# Substitutions in a minibinder against a bacterial STAS/SEC14 domain-containing protein

The target was a bacterial STAS/SEC14 domain-containing protein.

Target sequence: MTGEPNGVKPMMQFETDMDAGVIEFTVDGEVTRAEYDAGATEMEAVIARHGKLSAVAVIRSFAGMELAAWWKDISWGVGHLTKIGRVAVVTDIGWIVAASRATGWMVPGEQKIFAPEELDAARAWARAG

Starting binder sequence: SDRLEDAYRRLRRLAETDEDREALRHSYRTALAAREDPGSEPLYRFLLESMEHKAEYLERRRQ

In silico complex, binder last:
């Protein structure tokens, strides 16, 4: 059986651990504006409840340019940069690894890069902050 | 005008510690290398826009 996905698929999904104040985003392709807005709203809800937000960003594939725009919207649109705890980036996409390392100093919390097989470690690290 | 050089200069003026200046230098050199490599367009654009956004953020905080 061979099949390519057909129809509309979410390119970004999220699950929230409200007790820990952690959102896990799974990104697989191009993130739509609607997906950005839903994620931003959920981030605001976590910050409102917890006073800060930590995240696990699982990036399986990403269509380029919207990451910087998404980062800007999240950083300024959902609150203040000072409300970010830990950001675990889980990926093996080379340019995203390089981008994360080159921009980690720009995030007010902590940022760490994990390989895809290290997802459980990333989840634990994000919750320990 | 050269957007990368402008963003770099703005951030250089705003950096407060030697650690921040060194991290900024790494971002800048990474962006320069990516600009010269056609296969690195997404990396270049991400770094440029991130540096511009950070500069805007820090400039507003100083107001």
């Amino acid at each position: 059986m061979t099949g390519e996905p057909n129809g509309v698929k979410p390119m970004m999904q999220f699950e929230t651990d409200m007790d820990a104040g952690v959102i896990e985003f799974t990104v697989d392709g191009e993130v739509t504006r609607a997906e950005y807005d839903a994620g931003a709203t959920e981030m605001e809800a976590v910050i409102a409840r917890h006073g800060k937000l930590s995240a696990v960003a699982v990036i399986r594939s990403f269509a380029g340019m919207e990451l910087a725009a998404w980062w800007k919207d999240i950083s300024w649109g959902v609150g203040h940069l000072t409300k970010i705890g830990r950001v675990a980036v889980v990926t093996d996409i080379g340019w995203i690894v390089a981008a994360s390392r080159a921009t980690g100093w720009m995030v007010p919390g902590e940022q760490k890069i994990f390989a895809p097989e290290e997802l459980d470690a990333a989840r634990a690290w994000a919750r320990a902050g | 005008s050269d957007r990368l050089e402008d963003a770099y200069r703005r951030l250089r003026r705003l950096a407060e510690t030697d650690e921040d200046r060194e991290a900024l230098r790494h971002s800048y050199r990474t962006a320069l290398a990516a600009r010269e490599d056609p296969g690195s367009e997404p990396l270049y654009r991400f770094l440029l826009e991130s540096m511009e956004h950070k500069a805007e953020y820090l400039e507003r905080r100083r107001q």

All structures and binding outcomes here are predictions drawn from modelled interfaces, not measurements.

## S27→L/L43→E/E56→V

The first step made three substitutions in the binder. In helix 2, S27 had hydrogen-bonded to target W105 and the backbone of target A102. In helix 3, L43 had rested against target W95, A98 and A99, while E56 had no consistent partner on the target.

Predicted affinity decreased sharply from that of the starting design, and the variant could not be placed reliably. Leucine lacks serine's hydroxyl, and glutamate would bring a charge onto a nonpolar patch, so either could have been responsible.

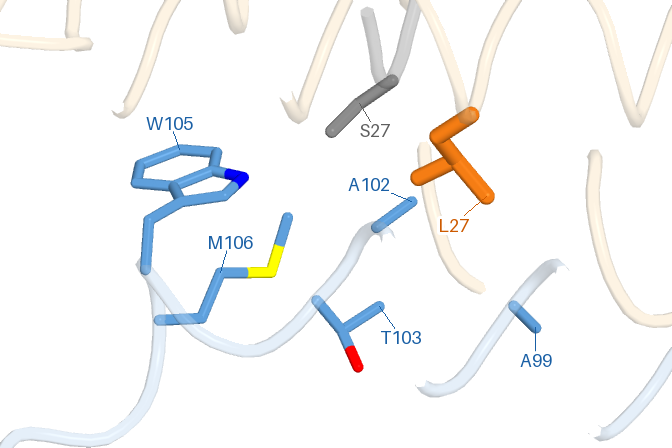
S27→L near target A102, W105 and M106, with the old side chain in gray, the new one in orange and target residues in blue. Here and below, any dashes link polar atoms that lie close in one sampled model; only those that persist from model to model count as bonds in the text.

## M51→G/Y57→L

Both substitutions lay in binder helix 3, where M51 had only grazed target M106 and Y57 had contacted target W76 and L81.

The pair decreased predicted affinity, so the starting design was kept. L57 met the same target residues as the tyrosine, and G51 remained marginally in touch with M106, leaving the result unexplained by contacts. Glycine may have made the helix less stable.

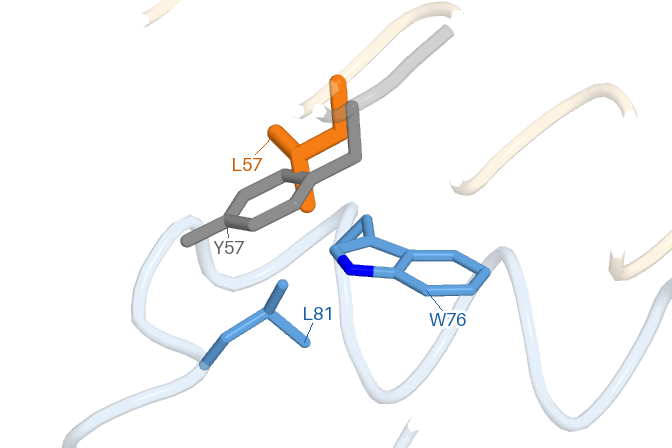
Y57→L beside target W76 and L81.

## H26→W/H53→L/K54→L

H26, in binder helix 2, had lain against target A102. In helix 3, H53 had touched target K72 and W76, and K54 had contacted target W105 and M106, with a hydrogen bond to the M106 backbone.

A large decrease in predicted affinity followed, with no dependable bound arrangement. The leucines removed polar groups from helix 3, and tryptophan may have been too bulky beside target A102, but these effects could not be separated.

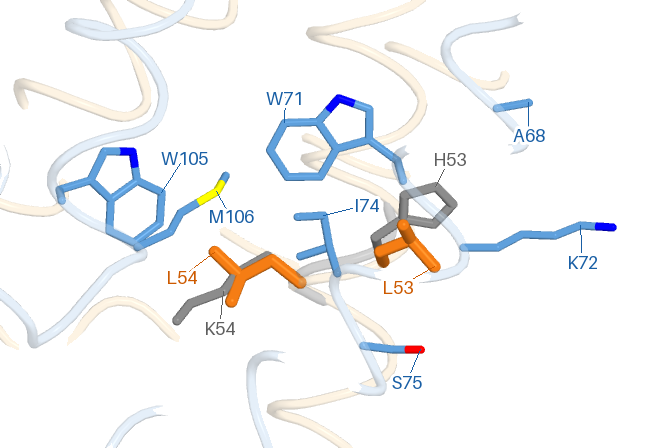
H53→L/K54→L with target residues including K72, W105 and M106.

## S27→Y/M51→Y/H53→L

This step replaced the binder serine that hydrogen-bonded to target A102 and W105. It also changed M51, at the fringe of target M106, and H53, which lay against target K72 and W76.

Predicted affinity fell far below that of the starting design, and the new contacts could not be assigned. A tyrosine ring probably could not fit where serine had approached the target backbone so closely, although the other substitutions may have contributed.

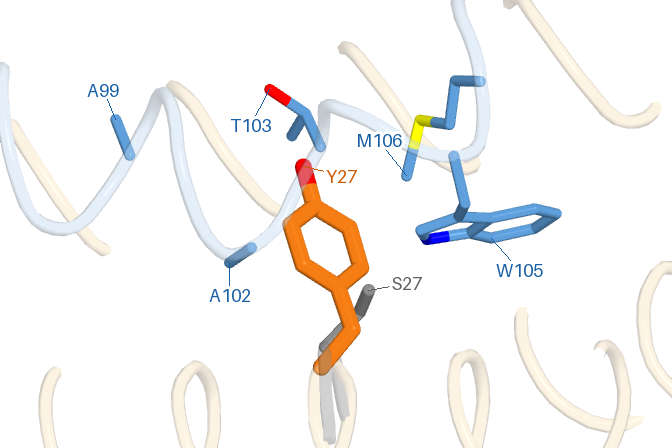
S27→Y overlaid on the earlier design's pose, near target A102, T103 and W105.

## L43→M/L47→Q

Two leucines a turn apart in binder helix 3 were exchanged. L43 had covered target W95, A98 and A99, whereas L47 had only brushed target A99, A102 and T103.

The substitutions greatly decreased predicted affinity and left the binding geometry uncertain. Despite its light contact, L47 may have helped maintain a nonpolar face that glutamine interrupted. The more flexible methionine may also have fitted the alanine-rich patch less well.

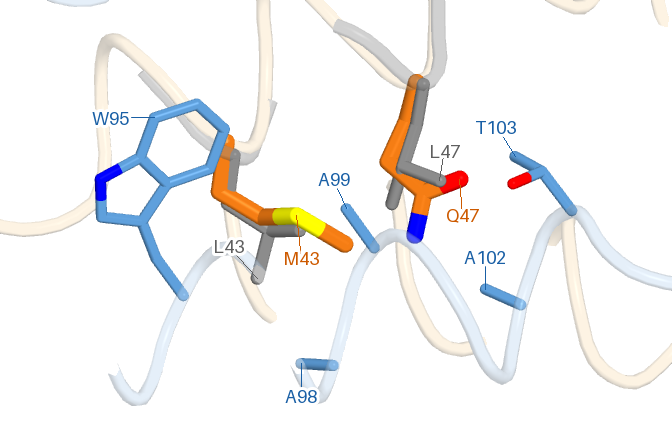
L43→M/L47→Q superimposed on the earlier pose, with target W95, A98, A99, A102 and T103.

## R45→Y/S50→L

In binder helix 3, R45 had leaned on M65 in a target loop, and S50 had sat against target M106.

Predicted affinity decreased steeply, and no trustworthy model of the complex emerged. One plausible cause was crowding, since leucine needs considerably more room than serine. The exchange of a flexible, charged arginine for a rigid ring was not tested separately.

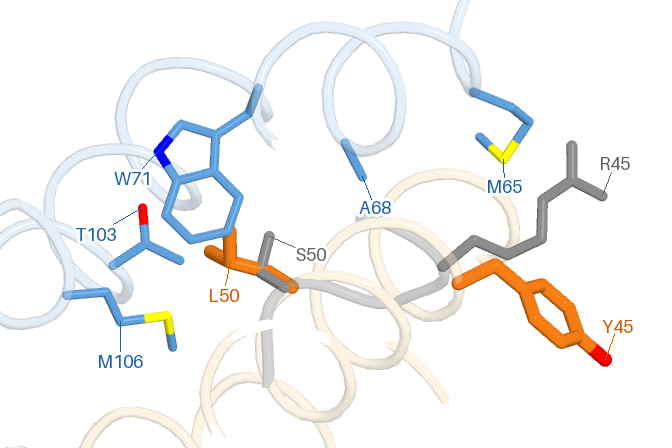
R45→Y/S50→L placed on the earlier pose, near target M65, W71 and M106.

## L47→K/Y57→R

This step put two positively charged side chains into binder helix 3. L47 had made glancing contact with target A99, A102 and T103, and Y57 had lain against target W76 and L81.

The result was a large decrease in predicted affinity, and the starting sequence remained the best design so far. The variant had no well-defined position on the target. Lysine at position 47 would have faced largely nonpolar surroundings, where shielding a charge from water was likely to be costly.

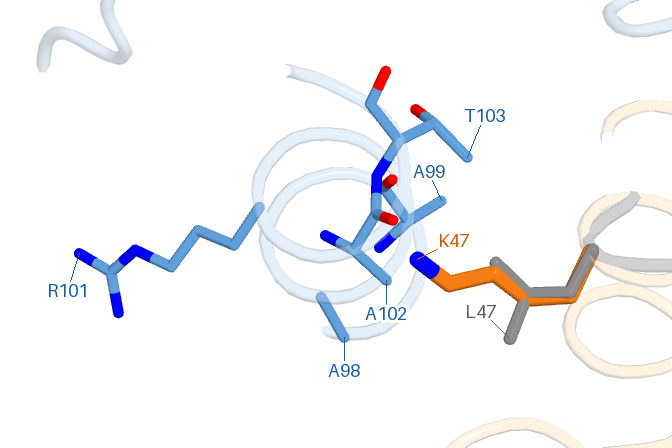
L47→K overlaid on the earlier pose, beside target A99, R101, A102 and T103.

## H53→D/K54→H/Y57→I

Three residues changed toward the end of binder helix 3. H53 had contacted target K72 and W76, and Y57 had contacted target W76 and L81. K54 had lain against target W105 and M106 while hydrogen-bonding to the latter's backbone.

Predicted affinity increased, and all three substitutions were carried forward in the best design so far. On the target, D53 touched K72, H54 rested on W105 and M106 without the hydrogen bond, and I57 retained contact with W76. Aspartate may have complemented the positive charge of K72, and the histidine ring may have suited the tryptophan and methionine surface. No single substitution could be credited.

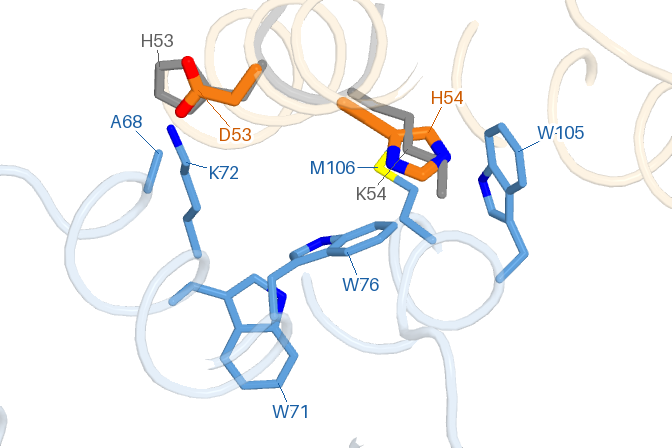
H53→D/K54→H with target K72, W76, W105 and M106.

## A23→L/F46→D

In the updated binder, A23 of helix 2 had touched target W105. F46 of helix 3 had nestled among target L67, W71, W95, A99 and T103.

Relative to the best design so far, predicted affinity decreased greatly, and the binding mode was unresolved. Aspartate probably left a hydrophobic pocket unfilled while bringing a charge into it. Leucine at position 23 may also have crowded target W105.

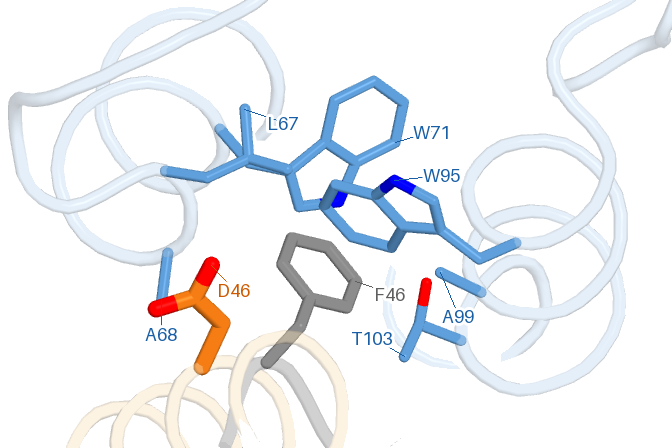
F46→D superimposed on the earlier pose, among target L67, W71, W95, A99 and T103.

## A23→E/T30→F

Both positions belonged to binder helix 2, with A23 next to target W105 and T30 next to target A102.

This pair caused a steep decrease in predicted affinity, and no contacts could be described with confidence. Each substitution enlarged a small side chain facing the target helix, which may have held the two surfaces apart.

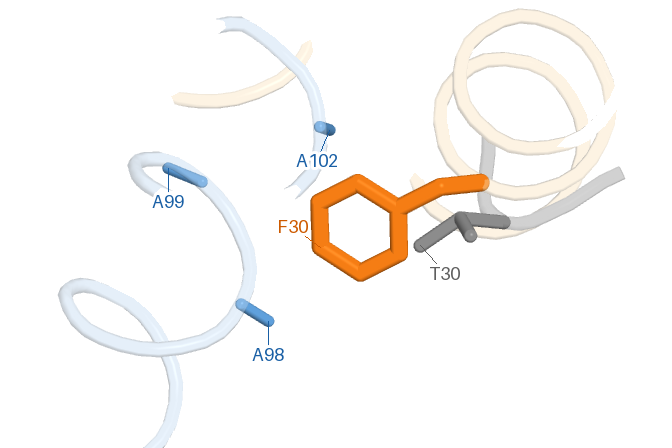
T30→F beside target A98, A99 and A102.

## S27→L/P42→W

Binder S27 had retained its hydrogen bonds to target A102 and W105, while P42, early in helix 3, had rested on target W95.

Predicted affinity was much lower, and the variant lacked a reliable placement. As in the first step, leucine could not supply the serine's hydrogen bonds, a likely contributor in both cases. The added bulk of tryptophan at position 42 remained another possible cause.

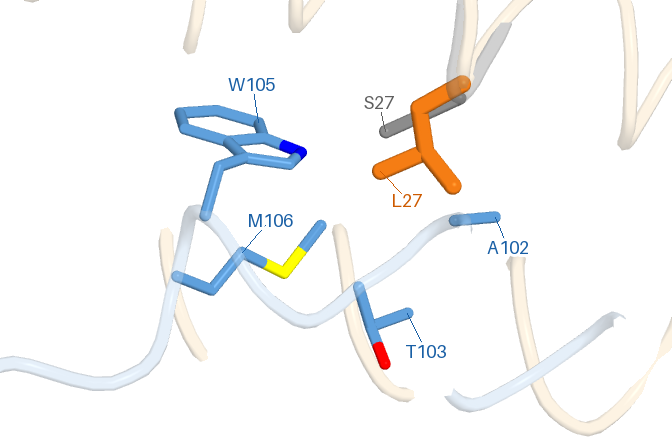
S27→L placed on the earlier pose, with target A102, T103, W105 and M106.

## F46→W/H54→V/I57→M

These substitutions ran along binder helix 3. F46 had occupied the pocket formed by target L67, W71, W95, A99 and T103. H54 had contacted target W105 and M106, and I57 had met target W76.

Predicted affinity decreased sharply, leaving no credible bound structure. All three new residues were hydrophobic, which suggested that shape mattered as well as chemistry. Tryptophan may have overfilled the pocket, and the short, branched valine may have fallen short of target W105 and M106.

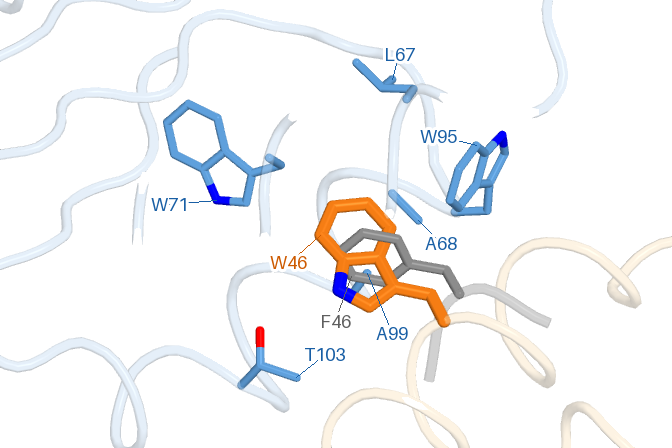
F46→W among target L67, A68, W71, W95, A99 and T103.

## S27→Y/S50→H

Two binder serines were replaced with ring-bearing residues. S27 had hydrogen-bonded to target A102 and W105, whereas S50 had only skimmed target T103 and M106.

The step produced a large decrease in predicted affinity, and the variant's orientation on the target was uncertain. Together with the earlier enlargements at these positions, it suggested that room was limited around one or both serines.

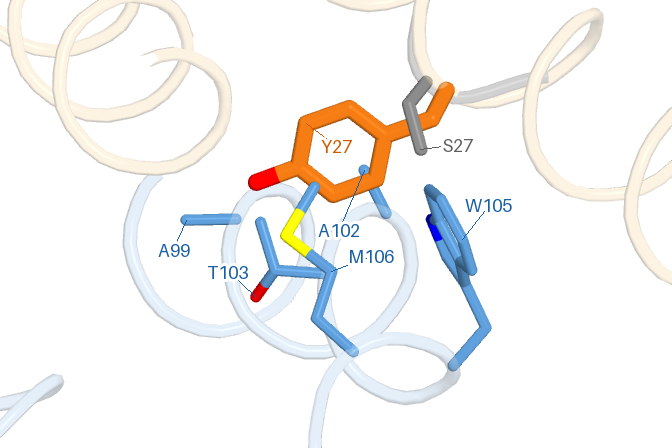
S27→Y overlaid on the earlier pose, near target A99, A102 and W105.

## P42→G/H54→Y/I57→Y

In binder helix 3, P42 had touched target W95, H54 had touched target W105 and M106, and I57 had touched target W76. The substitution at position 57 restored the starting residue.

Predicted affinity decreased, and the variant was not retained. Y54 kept both of histidine's partners and added target W76, but Y57 only grazed target H80 and T82. G42 made no persistent contact, binder L43 lost target A98, and binder F46 lost target W95. Removing proline may have loosened that end of the interface, while the larger Y54 may have displaced residue 57 from W76.

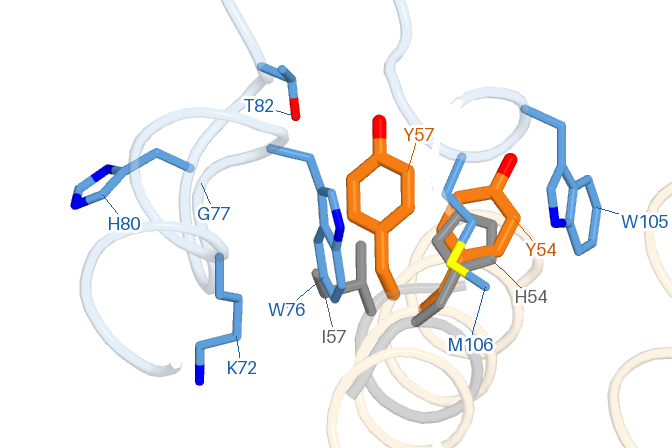
H54→Y/I57→Y with target W76, H80, T82, W105 and M106.

## A23→G/S50→A

This step made two small binder residues smaller. A23 in helix 2 had contacted target W105, and S50 in helix 3 had lightly touched target T103 and M106.

The pair increased predicted affinity and was carried forward. G23 formed a backbone hydrogen bond to target W105, and binder D20 gained contact with the same tryptophan. A50 lay just within reach of target W71, T103 and M106, while binder F46 lost its contact with T103. Removing the methyl group at position 23 may have let W105 settle closer, and alanine may have favored helix 3 and suited its nonpolar surroundings. Their separate contributions were unknown.

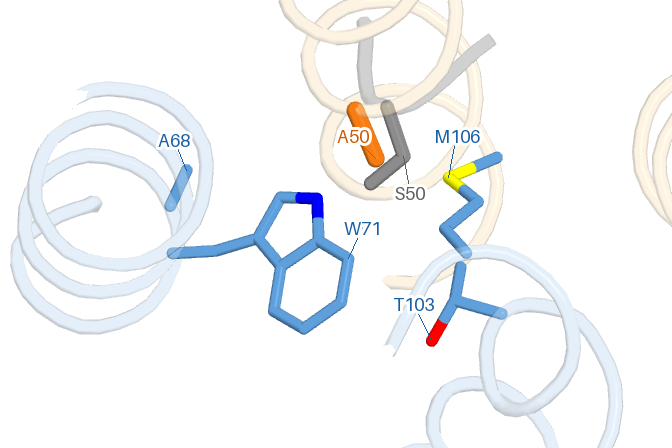
S50→A near target A68, W71, T103 and M106.

## H26→G/T30→F/A50→Y

In binder helix 2, H26 had contacted target R101 and A102, and T30 had also met A102. A50 in helix 3 had made faint contact with target W71, T103 and M106.

Predicted affinity decreased greatly against the best design so far, and the complex could not be modelled with confidence. Aromatic rings at positions 30 and 50 probably exceeded the available space, in line with the other enlargements there. Glycine also removed a contacting side chain and may have weakened helix 2.

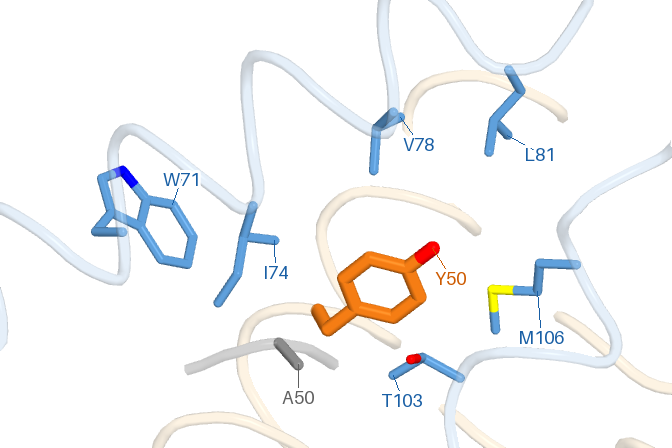
A50→Y among target W71, I74, V78, L81, T103 and M106.

## A23→G/S50→A/H53→D/K54→H/Y57→I

The best design overall combined these five substitutions. Its interface was modelled with confidence, and its predicted affinity was far higher than that of the starting design.

Final binder sequence: SDRLEDAYRRLRRLAETDEDREGLRHSYRTALAAREDPGSEPLYRFLLEAMEDHAEILERRRQ

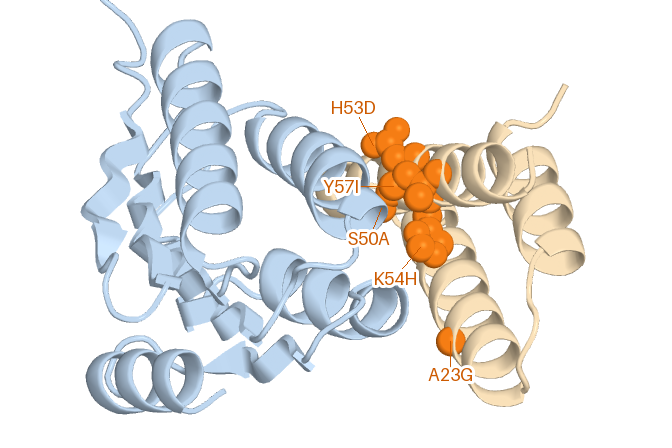
The whole final complex, with the target in pale blue, the binder in pale orange and side chains that differ from the start as orange spheres.

The predictions favored a binder whose helix 2 lay close against target A102 and W105. Binder S27 supplied hydrogen bonds to both, and the G23 backbone supplied another to W105, which binder D20 and L24 also contacted. Binder H26 and T30 covered target A102, with H26 extending to target R101.

On helix 3, they favored a fitted hydrophobic face: P42 and L43 by target W95, and phenylalanine at position 46 among target L67, A68, W71, W95 and A99. Binder R45 flanked this face at target M65. Farther along, the preferred combination was aspartate at 53 beside target K72, histidine at 54 against target W105 and M106, and isoleucine at 57 against target S75 and W76. Binder R60 also reached W76.

Because substitutions were always made in groups, preferences at single positions remained inferences. Taken together, the predictions favored keeping binder positions 23, 27, 30 and 50 small, retaining the serine hydroxyl at 27 and phenylalanine at 46, and avoiding charged or strongly polar side chains at 43, 46 and 47.